# Mutations in a minibinder against a Bacillales SRPBCC domain-containing protein

The site on this SRPBCC domain-containing protein from Bacillales mixes aromatic rings and methionines with acidic side chains, spread over helices, strands and loops. A binder must cover the nonpolar surface while accommodating polar groups that are costly to remove from water.

Target sequence: MSKMISKTDGNILILEREFNAPKDLVFNAFSKPEQLTQWWGPSGWVLTSCSLNFTVDGTWYYCTKCTDINQGDFYGIESWGIGVYTEIIEGEKIVYTDYFSNAHGNESDKMPSTKITLTFEEIGGKTKLINRAEYGSAEALKTVLEMGVEQGISETWDRLDNHLDAIRKQ

Starting binder, 78 residues: QRRRERERMIRGIVFLVREEMPPVLEEMSEELGIDLAALSDEELEEVIEEHAKDFLAPIIGANYGFSVEELLRQFRRR

The predicted pose of the binder on its target:
């Protein structure tokens, strides 16, 4: 299992990891709602709602729910998010803006948002996934780093790795 | 050392909910019956400490989530 590499540049967090799968399989894990529901979320959280319109200007409206009783007061709590796709290059690149949401499903035009650029580079039958996250400010990035965003993404990408392994064994 | 990390975490949450997450602040104000936007930073910190899971839940899923284990460590008490 390859280790995630983390870098920061001002308000930008760059995460990268190699996955033992061809890039089309890794890309489809992000673009197919039936796949996202198998792996998305930090350890102990599952994607329980996934409304995905995978096209430029399309939306991804989603809910993760804590199913791990060992996480105490978080057990049963839901977290809602909305993504809006701004660029898609099949097998190569996905760009979306991710917004904080509440249980009413509203996005806020006034909310600072995170711009996510995913790139997929195939190297020797494996895929290097690069996640470039642009936060509203360097202070916002510092805050989310202190709250453990790198560990949460690492947990999520471990689940992606397991999902890809399961697909390949079929 | 641990106390300083917790204080930084709580100030970070205050920053996020005021500057980045107004809908969360509005929703919590309704649930608690308190105008949270009117509180001082110190007063809001106290509310956040008491209700940490509710302020953190919207953040967990939005950006691939955060490590809940790390967050729980900051809020555990002896």
């Amino acid at each position: 299992m390859s280790k995630m590499i983390s870098k920061t540049d001002g308000n930008i967090l760059i995460l990268e990891r190699e996955f033992n799968a061809p890039k089309d399989l890794v890309f489809n894990a992000f673009s197919k709602p039936e796949q996202l529901t198998q792996w998305w979320g930090p350890s102990g959280w599952v994607l329980t709602s996934c409304s995905l319109n995978f096209t430029v200007d399309g939306t991804w409206y989603y809910c993760t729910k804590c199913t791990d009783i060992n996480q105490g007061d978080f057990y049963g709590i839901e977290s809602w998010g909305i993504g809006v796709y701004t660029e898609i290059i099949e097998g190569e690149k996905i760009v979306y803006t991710d917004y904080f949401s509440n249980a009413h499903g509203n996005e806020s035009d006034k909310m600072p948002s995170t711009k996510i650029t995913l790139t997929f580079e195939e190297i020797g039958g494996k895929t290097k996934l690069i996640n470039r996250a642009e936060y509203g400010s360097a202070e916002a990035l510092k805050t989310v780093l202190e709250m453990g965003v790198e560990q949460g993404i690492s947990e999520t990408w471990d689940r992606l790795d397991n999902h890809l392994d399961a697909i390949r064994k079929q | 050392q641990r106390r300083r990390e917790r204080e930084r975490m709580i100030r970070g949450i205050v920053f996020l909910v005021r500057e980045e997450m107004p809908p969360v602040l509005e929703e919590m104000s309704e649930e608690l019956g308190i105008d949270l936007a009117a509180l001082s930073d110190e007063e809001l910190e106290e509310v956040i400490e008491e209700h940490a899971k509710d302020f953190l839940a919207p953040i967990i899923g939005a950006n691939y989530g955060f490590s809940v284990e790390e967050l729980l460590r900051q809020f555990r008490r002896r």

All structures and outcomes here come from computation, and none is measured by experiment. Each step mutates the working design, the best binder so far, and is compared with it.

## Step 1: proline 58 to glutamate, asparagine 63 to aspartate, glutamate 70 to isoleucine

Predicted binding goes down with these mutations, and the starting design stays. Beforehand, the backbone of loop-adjacent Pro58 in helix 3 hydrogen-bonds to target Ser79, loop residue Asn63 hydrogen-bonds to target Thr114, and Glu70 in helix 4 has no lasting contact. The variant cannot be placed reliably. New carboxylates facing an already acidic site may be responsible, but the three effects cannot be separated.

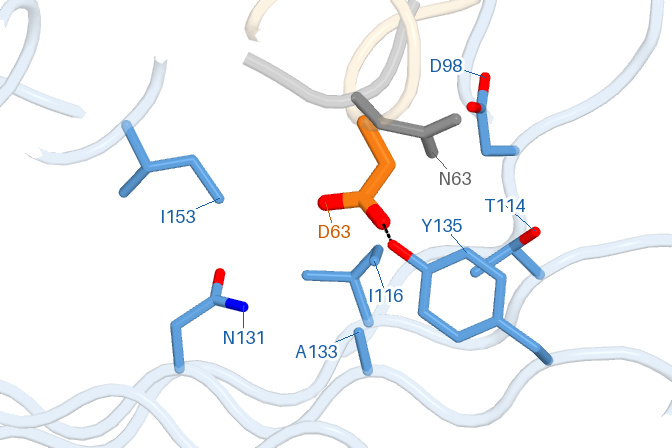
Asparagine 63 to aspartate near target Asp98, Thr114 and Ile116, with the old side chain gray, the new one orange and target residues blue. In every panel, a dashed line is a polar contact in that particular model; only those that persist from model to model count as bonds in the text.

## Step 2: alanine 52 to leucine

For this variant, predicted affinity rises, and it becomes the working design. Neither side chain at this helix 3 position touches the target consistently, and the only new interaction brings binder Glu69 near the like charge of target Glu155. The contacts do not explain the gain.

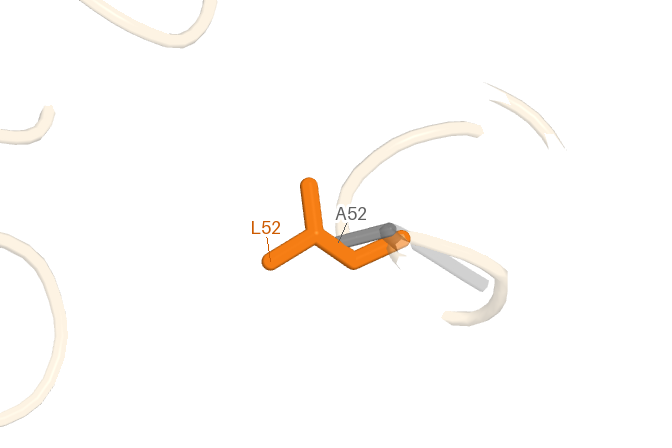
Alanine 52 to leucine, with no target residue close enough to draw.

## Step 3: leucine 56 to alanine, isoleucine 59 to arginine, leucine 72 to valine, glutamine 74 to glutamate

With these four mutations, the binder is predicted to bind far worse, and they are discarded. In the working design, Leu56 in helix 3 and Leu72 in helix 4 both rest on target Phe74. Binder Ile59 lies against target Phe100 and Met147, while Gln74 grazes target Glu146. No dependable pose remains. Shortening two leucines and placing a charge against nonpolar residues could each weaken the packing.

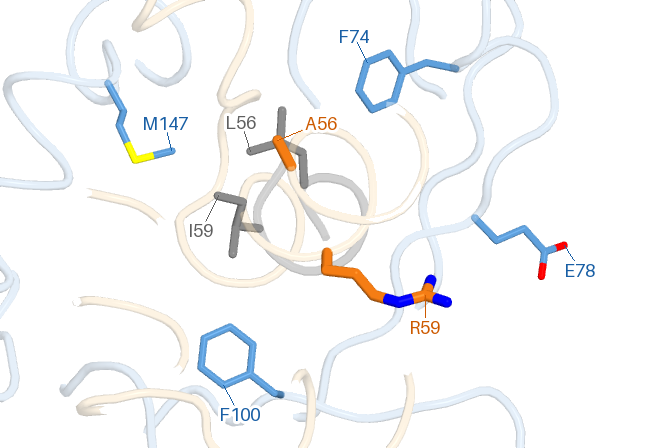
Isoleucine 59 to arginine and leucine 56 to alanine, overlaid on the earlier pose near target Phe74, Phe100 and Met147.

## Step 4: isoleucine 13 to valine, lysine 53 to histidine, phenylalanine 66 to arginine

This combination appears to hurt predicted binding severely and is dropped. Binder Ile13 in helix 1 and Phe66 in the loop before helix 4 both contact target Met147, and Lys53 in helix 3 lies along target Asp73 and Phe74. The variant's position is uncertain. Exchanging an aromatic ring for a charged group on a nonpolar patch is one plausible cause.

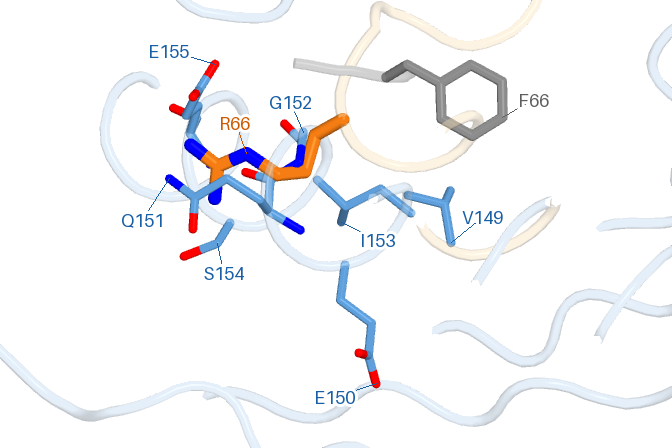
Phenylalanine 66 to arginine, overlaid on the earlier pose near target Val149, Gln151 and Ile153.

## Step 5: methionine 21 to arginine, glutamate 69 to aspartate, glutamate 70 to aspartate

Computed binding stays about where it was, so the working design is unchanged. Loop residue Met21 packs against target Phe100, whereas Arg21 only brushes target Asp109 and Met111. In helix 4, the shorter Asp69 leaves the vicinity of target Glu155 but remains near target Asp68, and Asp70 gains contact with target Gln151. Binder Pro22 now meets target Phe100, so small losses and gains may cancel.

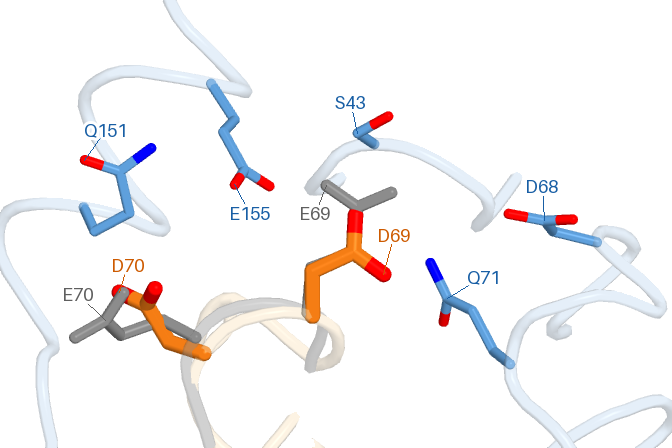
Glutamate 69 to aspartate and glutamate 70 to aspartate near target Asp68, Gln151 and Glu155.

## Step 6: phenylalanine 15 to tryptophan, glutamate 20 to aspartate, asparagine 63 to valine

For this variant, modelled affinity rises, and all three mutations are carried forward. The pose shifts. Asn63, which by now hydrogen-bonds to the backbone of target Tyr99, gives way to a valine lying against target Val144, Met147 and Val149, a good chemical match. In helix 1, Trp15 loses the phenylalanine's contacts with target Glu139 and Ala140, and Asp20 sits near the like charge of target Glu146. Binder Arg6 gains a salt bridge to target Asp73, while Met9 and Ile13 leave target Met147. With so much rearranged, no single mutation can be credited.

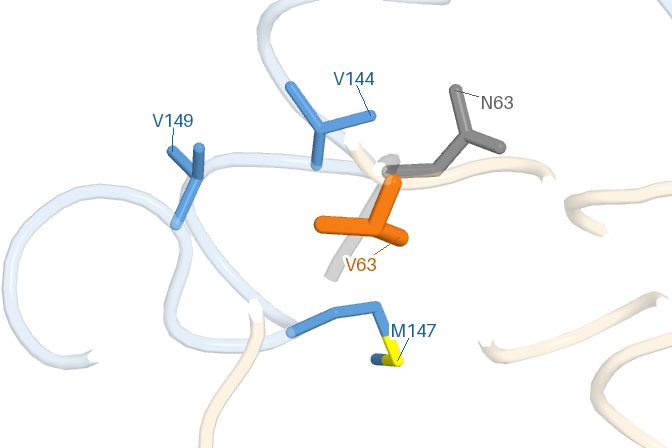
Asparagine 63 to valine near target Val144, Met147 and Val149, with the old binder overlaid on the new pose.

## Step 7: tryptophan 15 to lysine, valine 63 to proline, tyrosine 64 to aspartate

With this set, the binder is expected to bind better, and the variant becomes the working design. Position 15 stays out of steady contact. Pro63 trades the valine's packing for light contact with target Trp40, Tyr62 and Asp98. Its loop neighbor Tyr64 contacts target Trp40, Ile116, Ile153 and Asn131, whereas Asp64 keeps only Ile153 and approaches target Asp98, a like charge.

These local changes do not account for the improvement. The proline may favor a better loop shape, since binder Ser67 gains a backbone hydrogen bond with target Met147 and Ile60 reaches target Ser79.

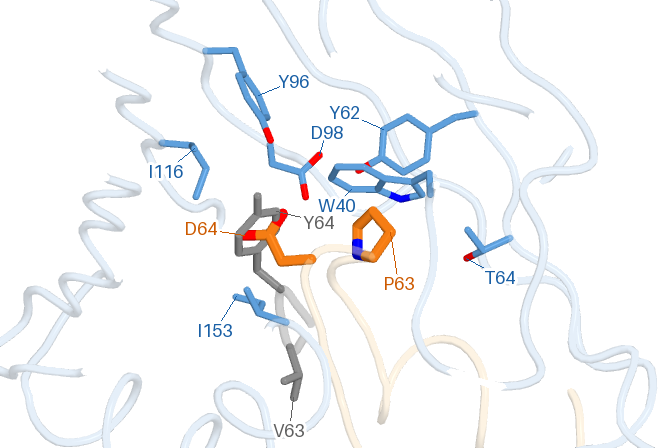
Tyrosine 64 to aspartate and valine 63 to proline near target Trp40, Asp98 and Ile153.

## Step 8: aspartate 20 to valine, glutamate 26 to leucine, glutamate 30 to aspartate, phenylalanine 66 to asparagine

These mutations appear to hurt computed binding greatly and are not kept. Before the change, Asp20 is near target Glu146, Glu26 in helix 2 lies against target Lys110, and Glu30 forms a salt bridge with that lysine. Binder Phe66 rests on target Pro42 and Trp45. The variant has no convincing pose. As in step 4, a polar residue replaces the ring at position 66, although disturbing the contacts with target Lys110 may also matter.

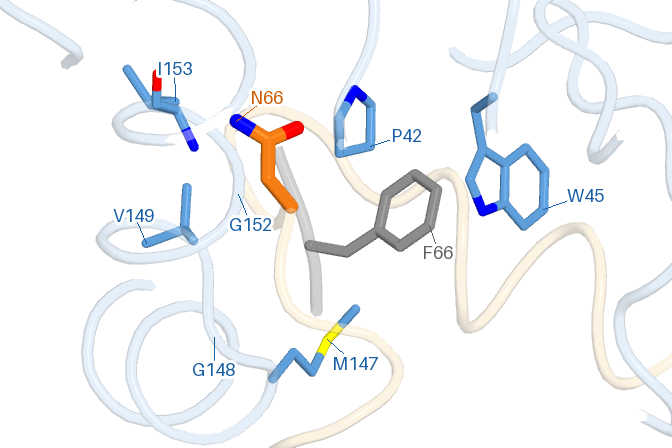
Phenylalanine 66 to asparagine, overlaid on the earlier pose near target Pro42, Trp45 and Met147.

## Step 9: aspartate 20 to lysine, proline 23 to aspartate, glutamate 70 to glycine

Predicted binding goes down, and the working design stands. Lys20 turns the repulsion with target Glu146 into a salt bridge. Asp23 in helix 2 keeps the proline's contacts with target Met111 and Pro112 and adds Lys110, but it places a charge beside nonpolar groups. Gly70 gives up the glutamate's packing on target Gly148, and binder Ser67 loses its backbone bond to target Met147. Glycine may loosen helix 4, and the new salt bridge evidently does not make up for the other changes.

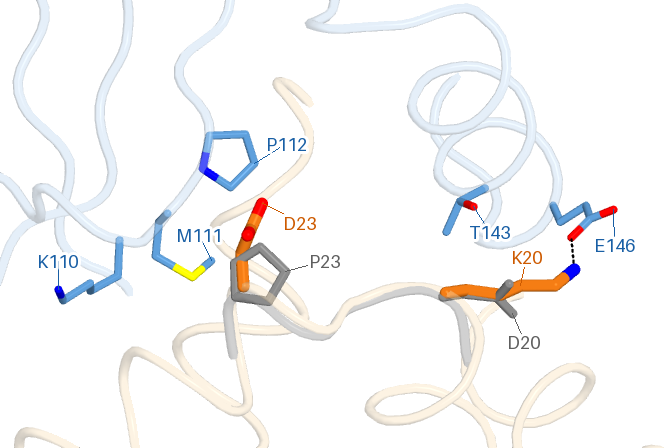
Proline 23 to aspartate and aspartate 20 to lysine near target Met111, Pro112 and Glu146.

## Step 10: arginine 6 to glycine, alanine 57 to tyrosine, glycine 65 to valine, leucine 72 to isoleucine

For this variant, predicted affinity falls sharply, and it is set aside. Arg6 supplies the salt bridge to target Asp73, and Leu72 contacts target Phe74. Ala57 in helix 3 skims the target strand from Ile77 to Ser79, while loop residue Gly65 skims target Val149, Gly152 and Ile153. No reliable placement emerges. Larger side chains may not fit at these two close approaches, and glycine cannot form the salt bridge.

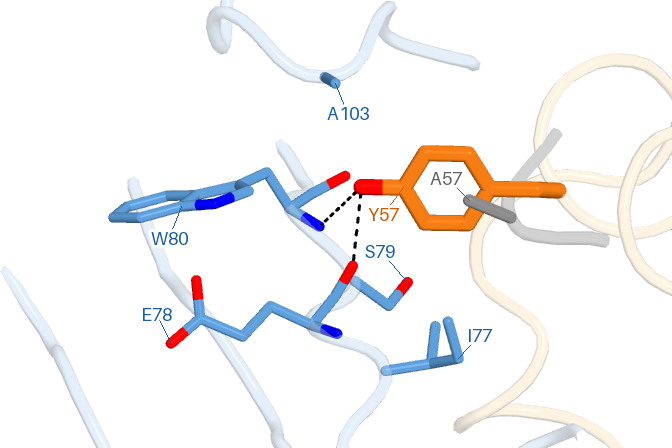
Alanine 57 to tyrosine near target Ile77, Glu78, Ser79 and Trp80.

## Step 11: glutamate 26 to phenylalanine, lysine 53 to aspartate, alanine 57 to glutamate, glycine 65 to glutamine

With these mutations, the binder is modelled as binding much worse, and none is retained. In the working design, Glu26 contacts target Lys110, and Lys53 hydrogen-bonds to the backbone of target Tyr75 while lying along Ile77. The variant's pose is unresolved. Aspartate is short and cannot donate that hydrogen bond, and the new acids at 53 and 57 would lie near target Asp73 and Glu78. Enlarging Ala57 and Gly65 may again cause crowding.

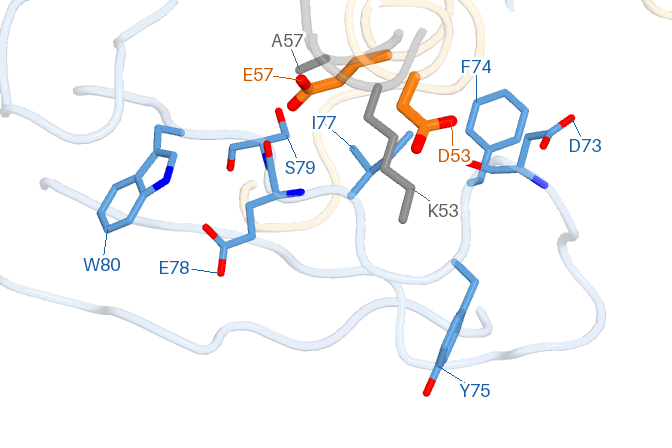
Lysine 53 to aspartate and alanine 57 to glutamate, overlaid on the earlier pose near target Asp73, Tyr75 and Glu78.

## Step 12: leucine 56 to glutamine

This mutation appears to hurt predicted binding severely, so leucine stays. Leu56 packs against target Asp73, Phe74 and Ile77, and with glutamine the binder no longer has a well-defined pose. Here the effect belongs to one position. Glutamine is similar in size but polar, and the alanine in step 3 is nonpolar but small, which suggests that this patch needs both bulk and hydrophobicity.

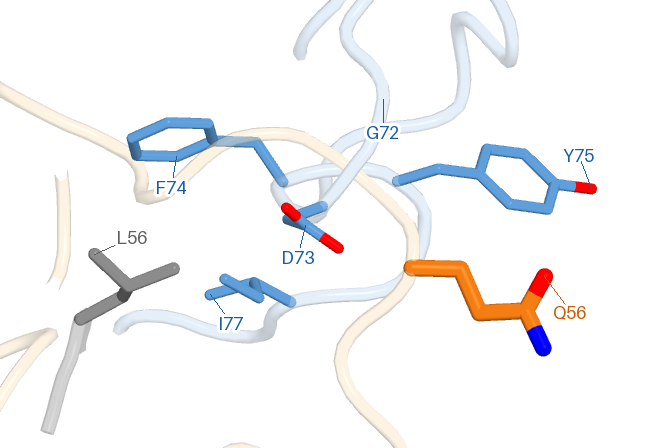
Leucine 56 to glutamine, overlaid on the earlier pose near target Asp73, Phe74 and Ile77.

## Step 13: aspartate 20 to lysine, proline 58 to methionine, alanine 62 to glycine, glutamine 74 to tyrosine

Computed binding goes up, and this variant becomes the working design. Lys20 removes the like-charge pairing with target Glu146 and lies against target Thr143, this time without a salt bridge. Met58 keeps the proline's contact with target Phe100 but not Met111. Loop residue Gly62, like the alanine, only grazes the target near Asp98. Tyr74 in helix 4 extends the glutamine's contact with target Glu146 to Met147, a suitable partner for a ring, and binder Pro63 gains target Thr114. Less repulsion and added packing may both contribute, although Lys20 also appears in the lower-ranked variant of step 9.

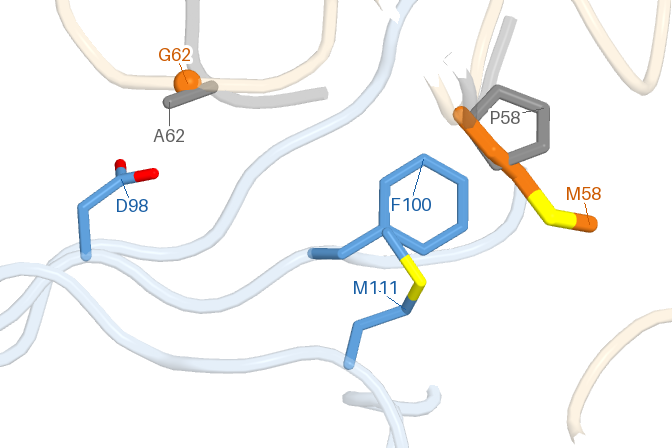
Proline 58 to methionine and alanine 62 to glycine near target Asp98, Phe100 and Met111.

## Step 14: isoleucine 60 to methionine

For this variant, expected affinity stays level, and isoleucine is retained. Ile60 in helix 3 rests on target Trp45, and the longer methionine also reaches target Phe74. Binder Ala57 and Ser67 gain hydrogen bonds to target Ser79 and Glu155, respectively, without a clear benefit. Either nonpolar side chain seems to suit this aromatic surface.

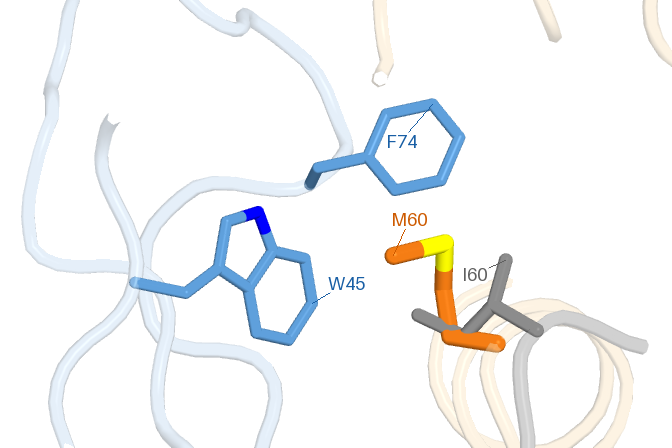
Isoleucine 60 to methionine near target Trp45 and Phe74.

## Step 15: arginine 77 to glutamate

With this charge reversal, the binder is predicted to bind about as well as before, and arginine stays. Arg77, near the end of helix 4, hydrogen-bonds to the backbone of target Glu146, whereas glutamate makes no persistent contact. Binder Lys20 and Met21 also lose their contacts with target Thr143 and Met147. These interactions seem to contribute little.

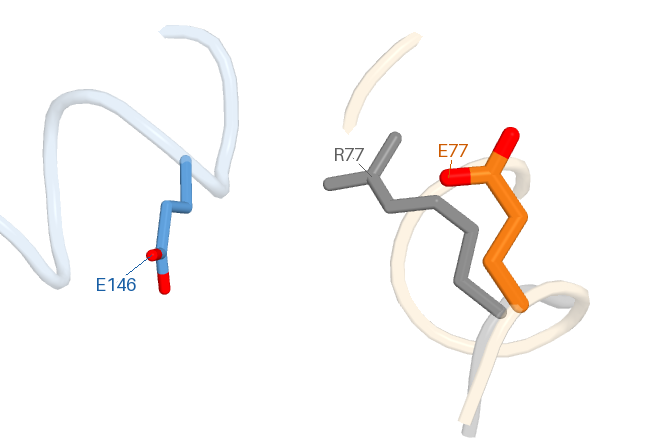
Arginine 77 to glutamate near target Glu146.

## The resulting design

The best design is that of step 13, which ranks far above the start and has a confidently predicted interface. It differs from the start by Lys15, Lys20, Leu52, Met58, Gly62, Pro63, Asp64 and Tyr74.

Final sequence: QRRRERERMIRGIVKLVREKMPPVLEEMSEELGIDLAALSDEELEEVIEEHLKDFLAMIIGGPDGFSVEELLRYFRRR

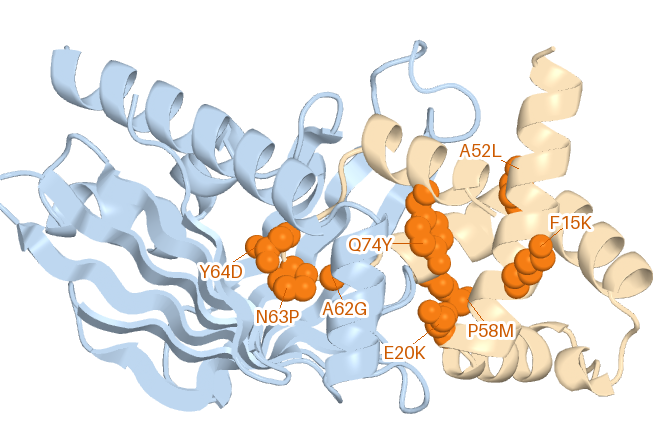
The final complex, with the target pale blue, the binder pale orange and side chains that differ from the start shown as orange spheres.

## What the predictions favor

The predictions favor nonpolar cover on two target patches. Around target Trp45, Phe74 and Ile77, the binder supplies Leu56, Ile60, Val68, Leu71 and Leu72. The evidence is firmest for a bulky hydrophobic residue at 56, while 60 accepts isoleucine or methionine. Around target Met147, it supplies Leu16, Phe66 and Tyr74, and both variants with a polar residue at 66 fare far worse. Binder Met58 covers target Phe100, and Pro63 fits against target Thr114 and Ile116.

Polar contacts border these patches: binder Arg6 with target Asp73, Glu30 with target Lys110, and Lys53 with the backbone of target Tyr75. The predictions favor keeping these, and keeping positions 57 and 65 small, though this rests on combined mutations. The main things to avoid are polar groups on the nonpolar patches and added bulk at close approaches. An extra salt bridge or hydrogen bond does not guarantee better predicted binding, and a nearby like charge, as at binder Asp64, can be tolerated.